# A nanobody against the molybdopterin synthase sulfur carrier subunit

The starting design is a 123-residue nanobody set against the molybdopterin synthase sulfur carrier subunit of Litorivicinus lipolyticus. All structures here are computed, and each change in binding reflects how a structure prediction model rates that variant's interface, with nothing measured.

Target: MPTVNLVFLAAFRDVAGTDRTTVEAATPRAALAQLGILDALVAQTPIVAVNQRICDLDIALSSGDEVALMPPMTGG

Starting design: QVQLVETGGGLVQAGGSLRLSCVASGGTSRINTMGWFRQAPGKERDFVAGIILKSGSTYYQDSVKGRFTISRDNAKNTVYLQMNSLKPEDTAVYYCKALTRDPYIPRRIYPVWGRGTLVTVSS

Structure prediction before any mutation:
């Protein structure tokens, strides 16, 4: 399993209790499911970026990848 | 270390209600979210409901919206799942989950699971 860095932005930091963490997972979906927070984040229509490129939750990850997770703008 | 104990499972007829409790102990200030998952025989563990403890925001699996309510009592370090209008499809072992921070390793988070409580809904 690849070792990746999750970065939680804005209100997602309160869900995770940290701004970043390291997990072993093959996809962003699997990483969030492993932590048990997938549904909490998905309910908020997350923006997912892997190495600063917007991706979906099912992109294949490589070790050392950075996965950023942020909610969409709330004030519009 | 964080420990979770579920209670309140049992046998109930379809249309009935049950209330599950999950009491957290050990390092409870490090818990950021709590929730309920369930696992029916031969199936994967599925999300049911969750709560973000800081904000009180709640989230539900579509199939339980309107029937189940997650709530908290922070003074008792307890999270509840009120289950109404129960259906045979709700039969499963229900697990409490907490996402917690490591007390020593910065930025390390991990889920902690309870042992589960069986809910059986008869037709």
């Amino acid at each position: 399993m690849p070792t990746v860095n999750l970065v939680f932005l804005a209100a997602f930091r309160d869900v995770a209790g940290t701004d970043r963490t390291t997990v072993e997972a093959a996809t962003p979906r699997a990483a969030l499911a492993q932590l048990g927070i997938l549904d909490a984040l998905v309910a908020q229509t997350p923006i997912v970026a892997v190495n600063q490129r917007i991706c979906d939750l099912d992109i294949a990850l490589s070790s050392g990848d950075e996965v950023a997770l942020m909610p969409p703008m709330t004030g519009g | 270390q964080v420990q979770l104990v579920e209670t309140g499972g049992g046998l109930v007829q379809a249309g009935g209600s049950l209330r599950l409790s999950c009491v957290a102990s050990g390092g409870t200030s490090r818990i950021n979210t709590m929730g309920w998952f369930r696992q029916a025989p031969g199936k994967e563990r599925d999300f049911v409901a969750g709560i973000i403890l800081k904000s009180g925001s709640t989230y539900y699996q579509d199939s339980v919206k309107g029937r189940f309510t997650i709530s908290r009592d922070n003074a008792k370090n307890t999270v509840y799942l009120q289950m109404n209008s129960l259906k045979p499809e709700d039969t499963a072992v229900y697990y409490c989950k907490a996402l917690t921070r490591d007390p020593y390793i910065p930025r390390r988070i991990y889920p902690v699971w309870g042992r589960g409580t069986l809910v059986t809904v008869s037709s």

Numbering runs sequentially along each chain, without an antibody scheme. The binder's CDR1 and CDR2 meet the target's helical stretch D14 to A16, where binder K54 forms a salt bridge with D14. CDR3 reaches from the target's L35 and G36 to its strand at R20 and T21. Binder F37, F47 and Y59 lie against target G36, D39 and A40, respectively.

Each step makes one substitution in the template, the best design up to that point.

## L99A

L99A, in CDR3, comes out ahead in the prediction and becomes the template. The leucine rests against target A16 and L35, whereas alanine only grazes L35, G36 and I37. Elsewhere, binder K97 gains a salt bridge and Y59 a hydrogen bond, both to target D39, though K97 loses its bond to the L35 backbone. Removing bulk may let the binder settle closer to the aspartate.

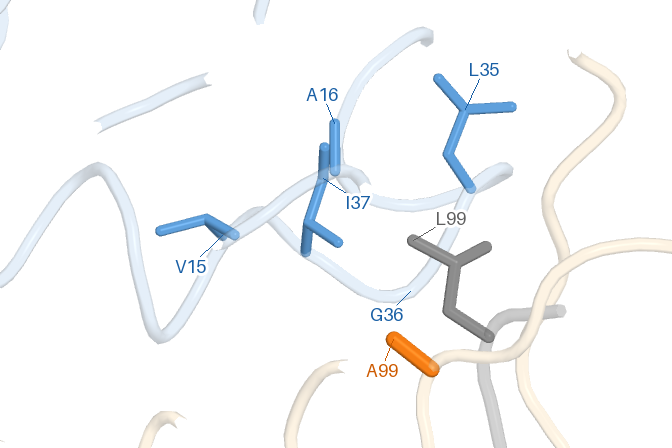
L99A beside target A16, L35, G36 and I37, with the old side chain gray, the new one orange and target residues blue. Dashes in these pictures mark polar contacts in a single prediction; only those that persist from model to model count as bonds in the text.

## A99Q

A99Q, at the same position, is expected to enhance affinity and is carried forward. Glutamine restores real contact, lying along target G36 and I37 and hydrogen bonding to the A16 backbone, while binder I109 picks up target T18. A slender side chain with a polar tip probably suits this site because it can satisfy exposed backbone, which leucine and alanine side chains cannot.

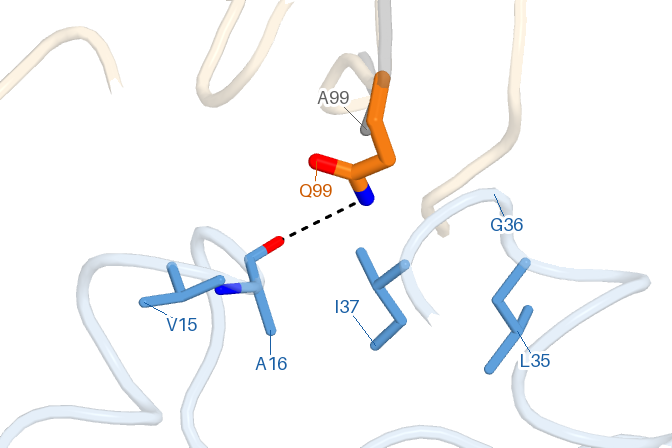
A99Q with target A16, G36 and I37.

## T33S

T33S, in CDR1, is strongly disfavored by the calculation, so threonine stays. Serine lacks the methyl group and keeps only a marginal contact with target V15. Binder Q99 also trades its bond to the target's A16 backbone for one to L35, and binder F37 leaves target D39. The methyl seems to help seat the surrounding interface.

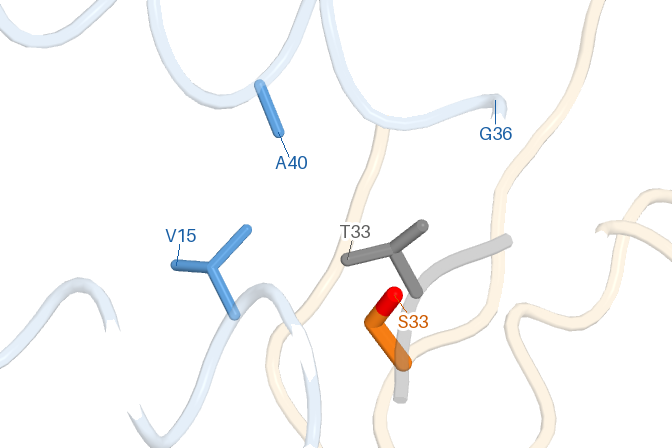
T33S with target V15, G36 and A40.

## I109L

I109L, in CDR3, underperforms badly in silico and is dropped. Isoleucine fits among target F8, T18, T21 and L35, but with leucine the model cannot place the binder reliably. Since the two are isomers, the requirement is likely one of shape, including isoleucine's branch next to the backbone.

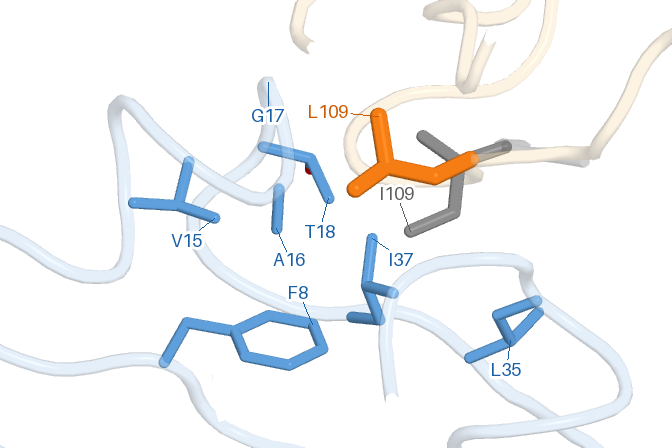
I109L overlaid on the template's pose, near target F8, T18 and L35.

## Y110S

Y110S, in CDR3, comes out behind in the prediction, and the template keeps tyrosine. Both side chains merely brush target L35, and the only other change is a new contact between binder R107 and target T18. The contacts do not explain the loss; perhaps the ring supports the loop's conformation.

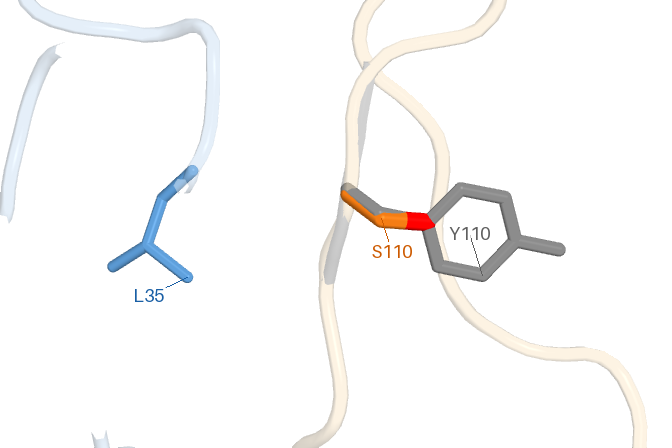
Y110S next to target L35.

## P111F

P111F, also in CDR3, is predicted to be very harmful and is set aside. Proline sits snugly against target L35 and G36, while the phenylalanine variant has no dependable docking arrangement. A large ring may not fit so near the target's backbone, and the loop also loses proline's rigidity.

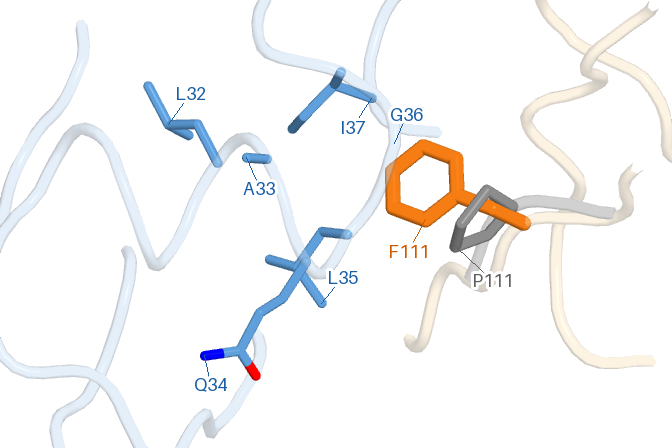
P111F overlaid on the template's pose, near target Q34, L35 and G36.

## R101D

R101D, a charge reversal in CDR3, is expected to reduce affinity sharply and is not kept. Arginine lies over target G17; with aspartate, the position of the binder becomes uncertain. One plausible cause is the arrival of a carboxylate beside a segment that already carries the target's D14 and D19.

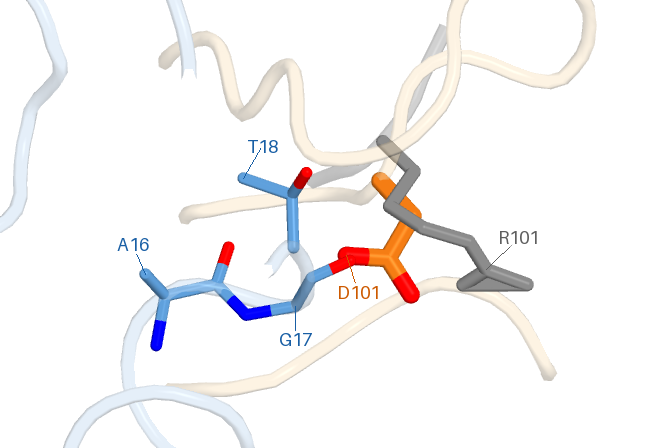
R101D overlaid on the template's pose, near target A16, G17 and T18.

## Y59M

Y59M, in CDR2, falls far behind in the prediction, so tyrosine remains. It hydrogen bonds to target D39 and covers the helix surface at D39, A40 and A43. Methionine offers neither a hydroxyl nor a flat ring, which may be why no trustworthy complex emerges.

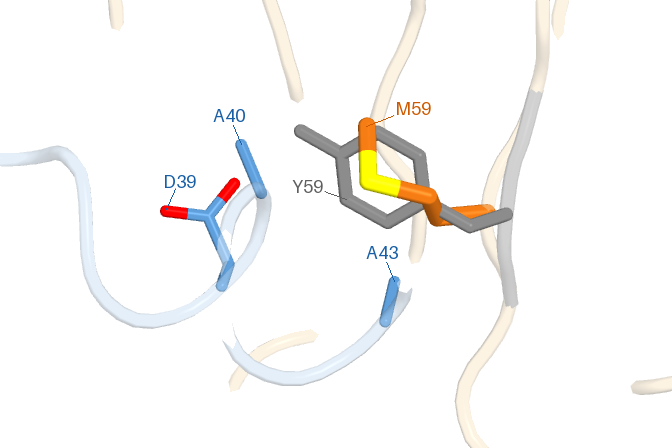
Y59M overlaid on the template's pose, facing target D39, A40 and A43.

## R108I

R108I, in CDR3, is disfavored by the calculation and discarded. Either residue only skims target T21, and binder R101 loses contact with target G17. That is too little to account for the result, though the lost charge or an altered loop shape could contribute.

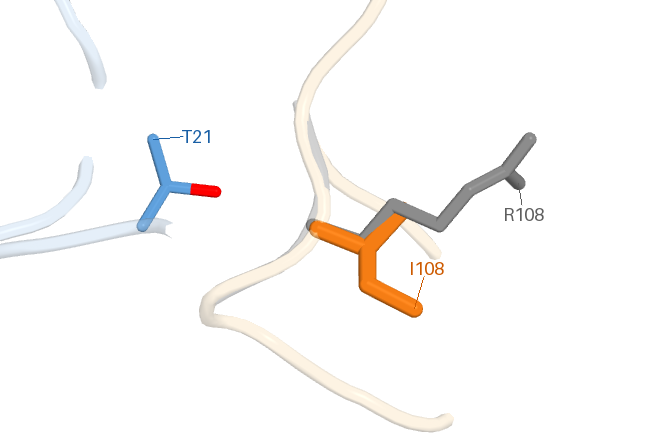
R108I next to target T21.

## I109Y

With I109Y, the binder greatly underperforms in silico, and isoleucine is retained. The contacts with target F8, T18, T21 and L35 give way to a complex the model cannot resolve with confidence. A site that rejects even leucine is presumably a poor match for a bulky phenol.

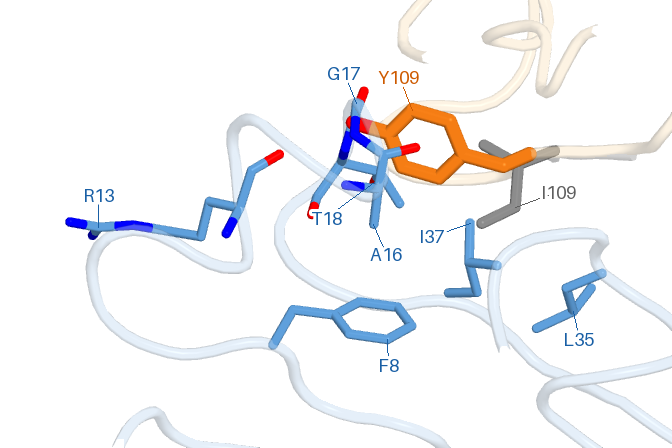
I109Y overlaid on the template's pose, near target F8, R13, T18 and L35.

## N32P

N32P, in CDR1, is predicted to be highly harmful, leaving the template as it is. Asparagine hydrogen bonds to the target's A16 backbone and touches A16 and G17; proline keeps only the G17 contact. Binder K54 also loses its salt bridge to target D14. A new bond from binder R101 to the target's G17 backbone apparently cannot compensate, and proline may distort CDR1 as well.

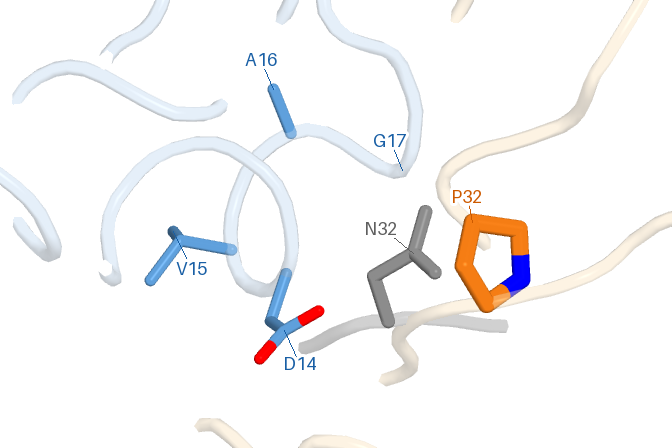
N32P along target D14, V15, A16 and G17.

## Q99V

Q99V underperforms in silico, so glutamine stays in this CDR3 position. Valine still meets target G36 and I37 but cannot hydrogen bond to the A16 backbone, and binder I109 exchanges target T18 for I37. Glutamine now leads three nonpolar residues here, which suggests that its amide supplies the advantage.

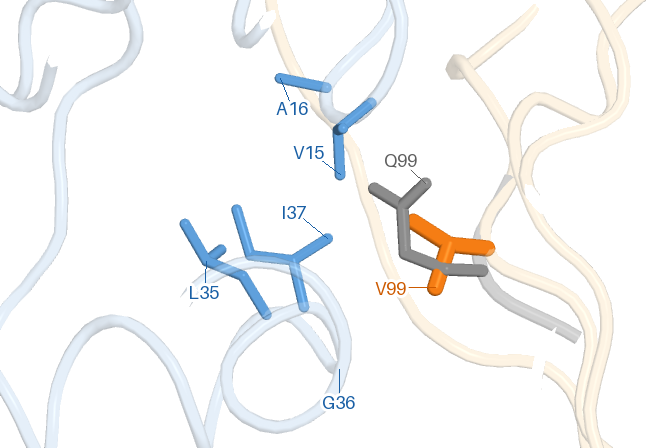
Q99V with target A16, G36 and I37.

## I109R

I109R is heavily disfavored by the calculation and is not adopted. Once more, replacing the isoleucine leaves the binder without a credible placement. Arginine would bring a long, charged chain toward target F8 and L35, where a compact hydrocarbon appears to belong.

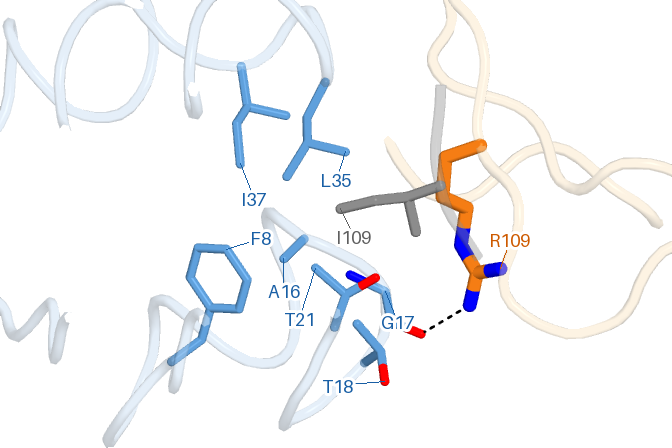
I109R overlaid on the template's pose, near target F8, T18, T21 and L35.

## R101K

R101K is predicted to be harmless but brings no gain, so the template keeps arginine. Lysine preserves both the positive charge and the contact with target G17. The guanidinium group itself seems dispensable.

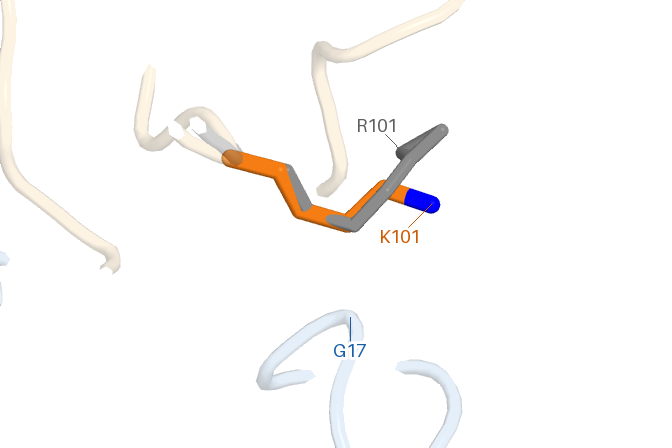
R101K beside target G17.

## R107L

R107L, in CDR3, is expected to reduce affinity greatly and is dropped. Leucine keeps the contact with target R20 and the backbone hydrogen bond to T21, but gives up the salt bridge to D19. Across the interface, binder Y59 slips from its seat on target D39 and A40 toward Q44. The charge pair probably helps hold the whole binder in register.

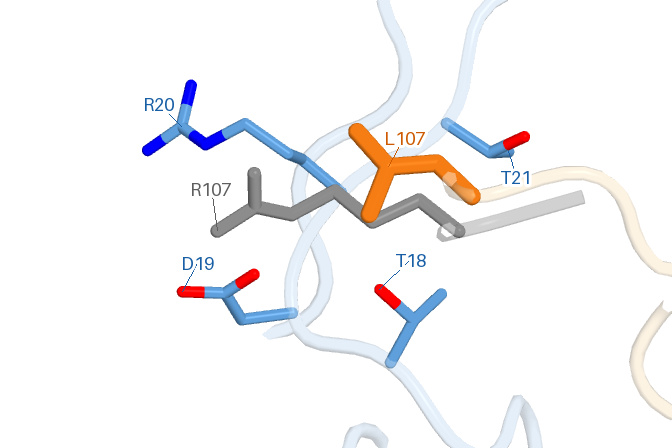
R107L with target D19, R20 and T21.

## Y59A

Y59A comes out far behind in the prediction and is not carried forward. Alanine removes the ring that covers target A40 and A43, along with the hydroxyl that bonds to D39, and the docking becomes unreliable. As methionine fares similarly, tyrosine looks important, though neither variant separates the ring's role from the hydroxyl's.

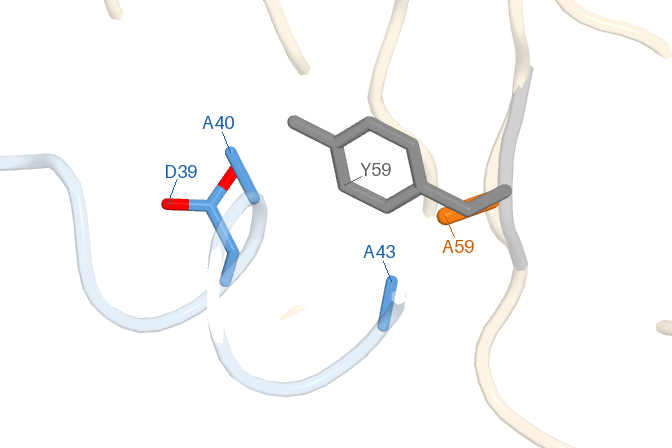
Y59A overlaid on the template's pose, facing target D39, A40 and A43.

## R101L

R101L performs about like the template in silico, and arginine stays. Leucine is uncharged and makes only glancing contact with target G17, so neither positive charge nor close contact seems necessary. The earlier loss with aspartate therefore more likely comes from what aspartate introduces.

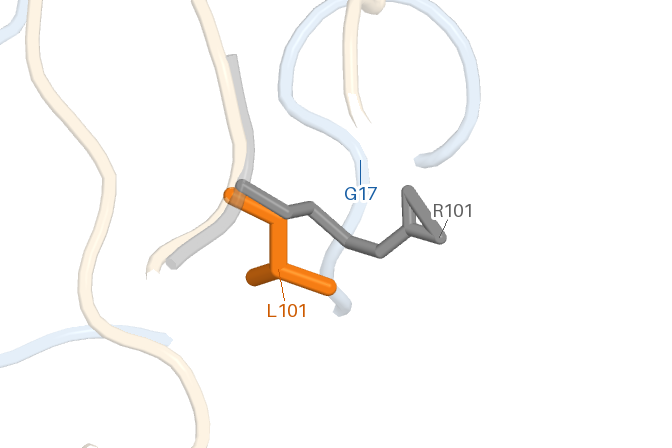
R101L beside target G17.

## The final design

The best design differs from the start only by L99Q, reached through alanine. It outperforms the starting design in silico, and its interface is predicted with confidence.

Final design: QVQLVETGGGLVQAGGSLRLSCVASGGTSRINTMGWFRQAPGKERDFVAGIILKSGSTYYQDSVKGRFTISRDNAKNTVYLQMNSLKPEDTAVYYCKAQTRDPYIPRRIYPVWGRGTLVTVSS

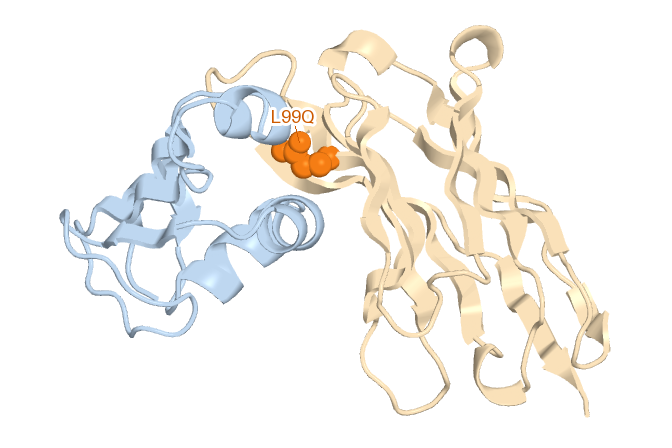
The final complex, with the target pale blue, the binder pale orange and the changed side chain, Q99, as orange spheres.

## What this target wants

The predictions favor polar side chains that reach the target's exposed backbone: binder N32 and Q99 both bond to A16, and K97 to G36. They also favor partners for the target's aspartates, with binder R107 at D19 and Y59 at D39. Salt bridges from binder K54 to target D14 and from K97 to D39 fit this pattern, although neither lysine is varied here.

The nonpolar contacts appear to demand particular shapes. The calculation prefers isoleucine at binder 109 against target F8 and L35, proline at 111 against L35 and G36, and threonine at 33 against V15. Even conservative swaps at 33 and 109 carry large predicted costs.

Binder 101 tolerates arginine, lysine or leucine, but aspartate is best avoided there, as are proline at 32 and the nonpolar residues tried at 99. The predictions also favor keeping binder R108 and Y110, despite how little they touch the target.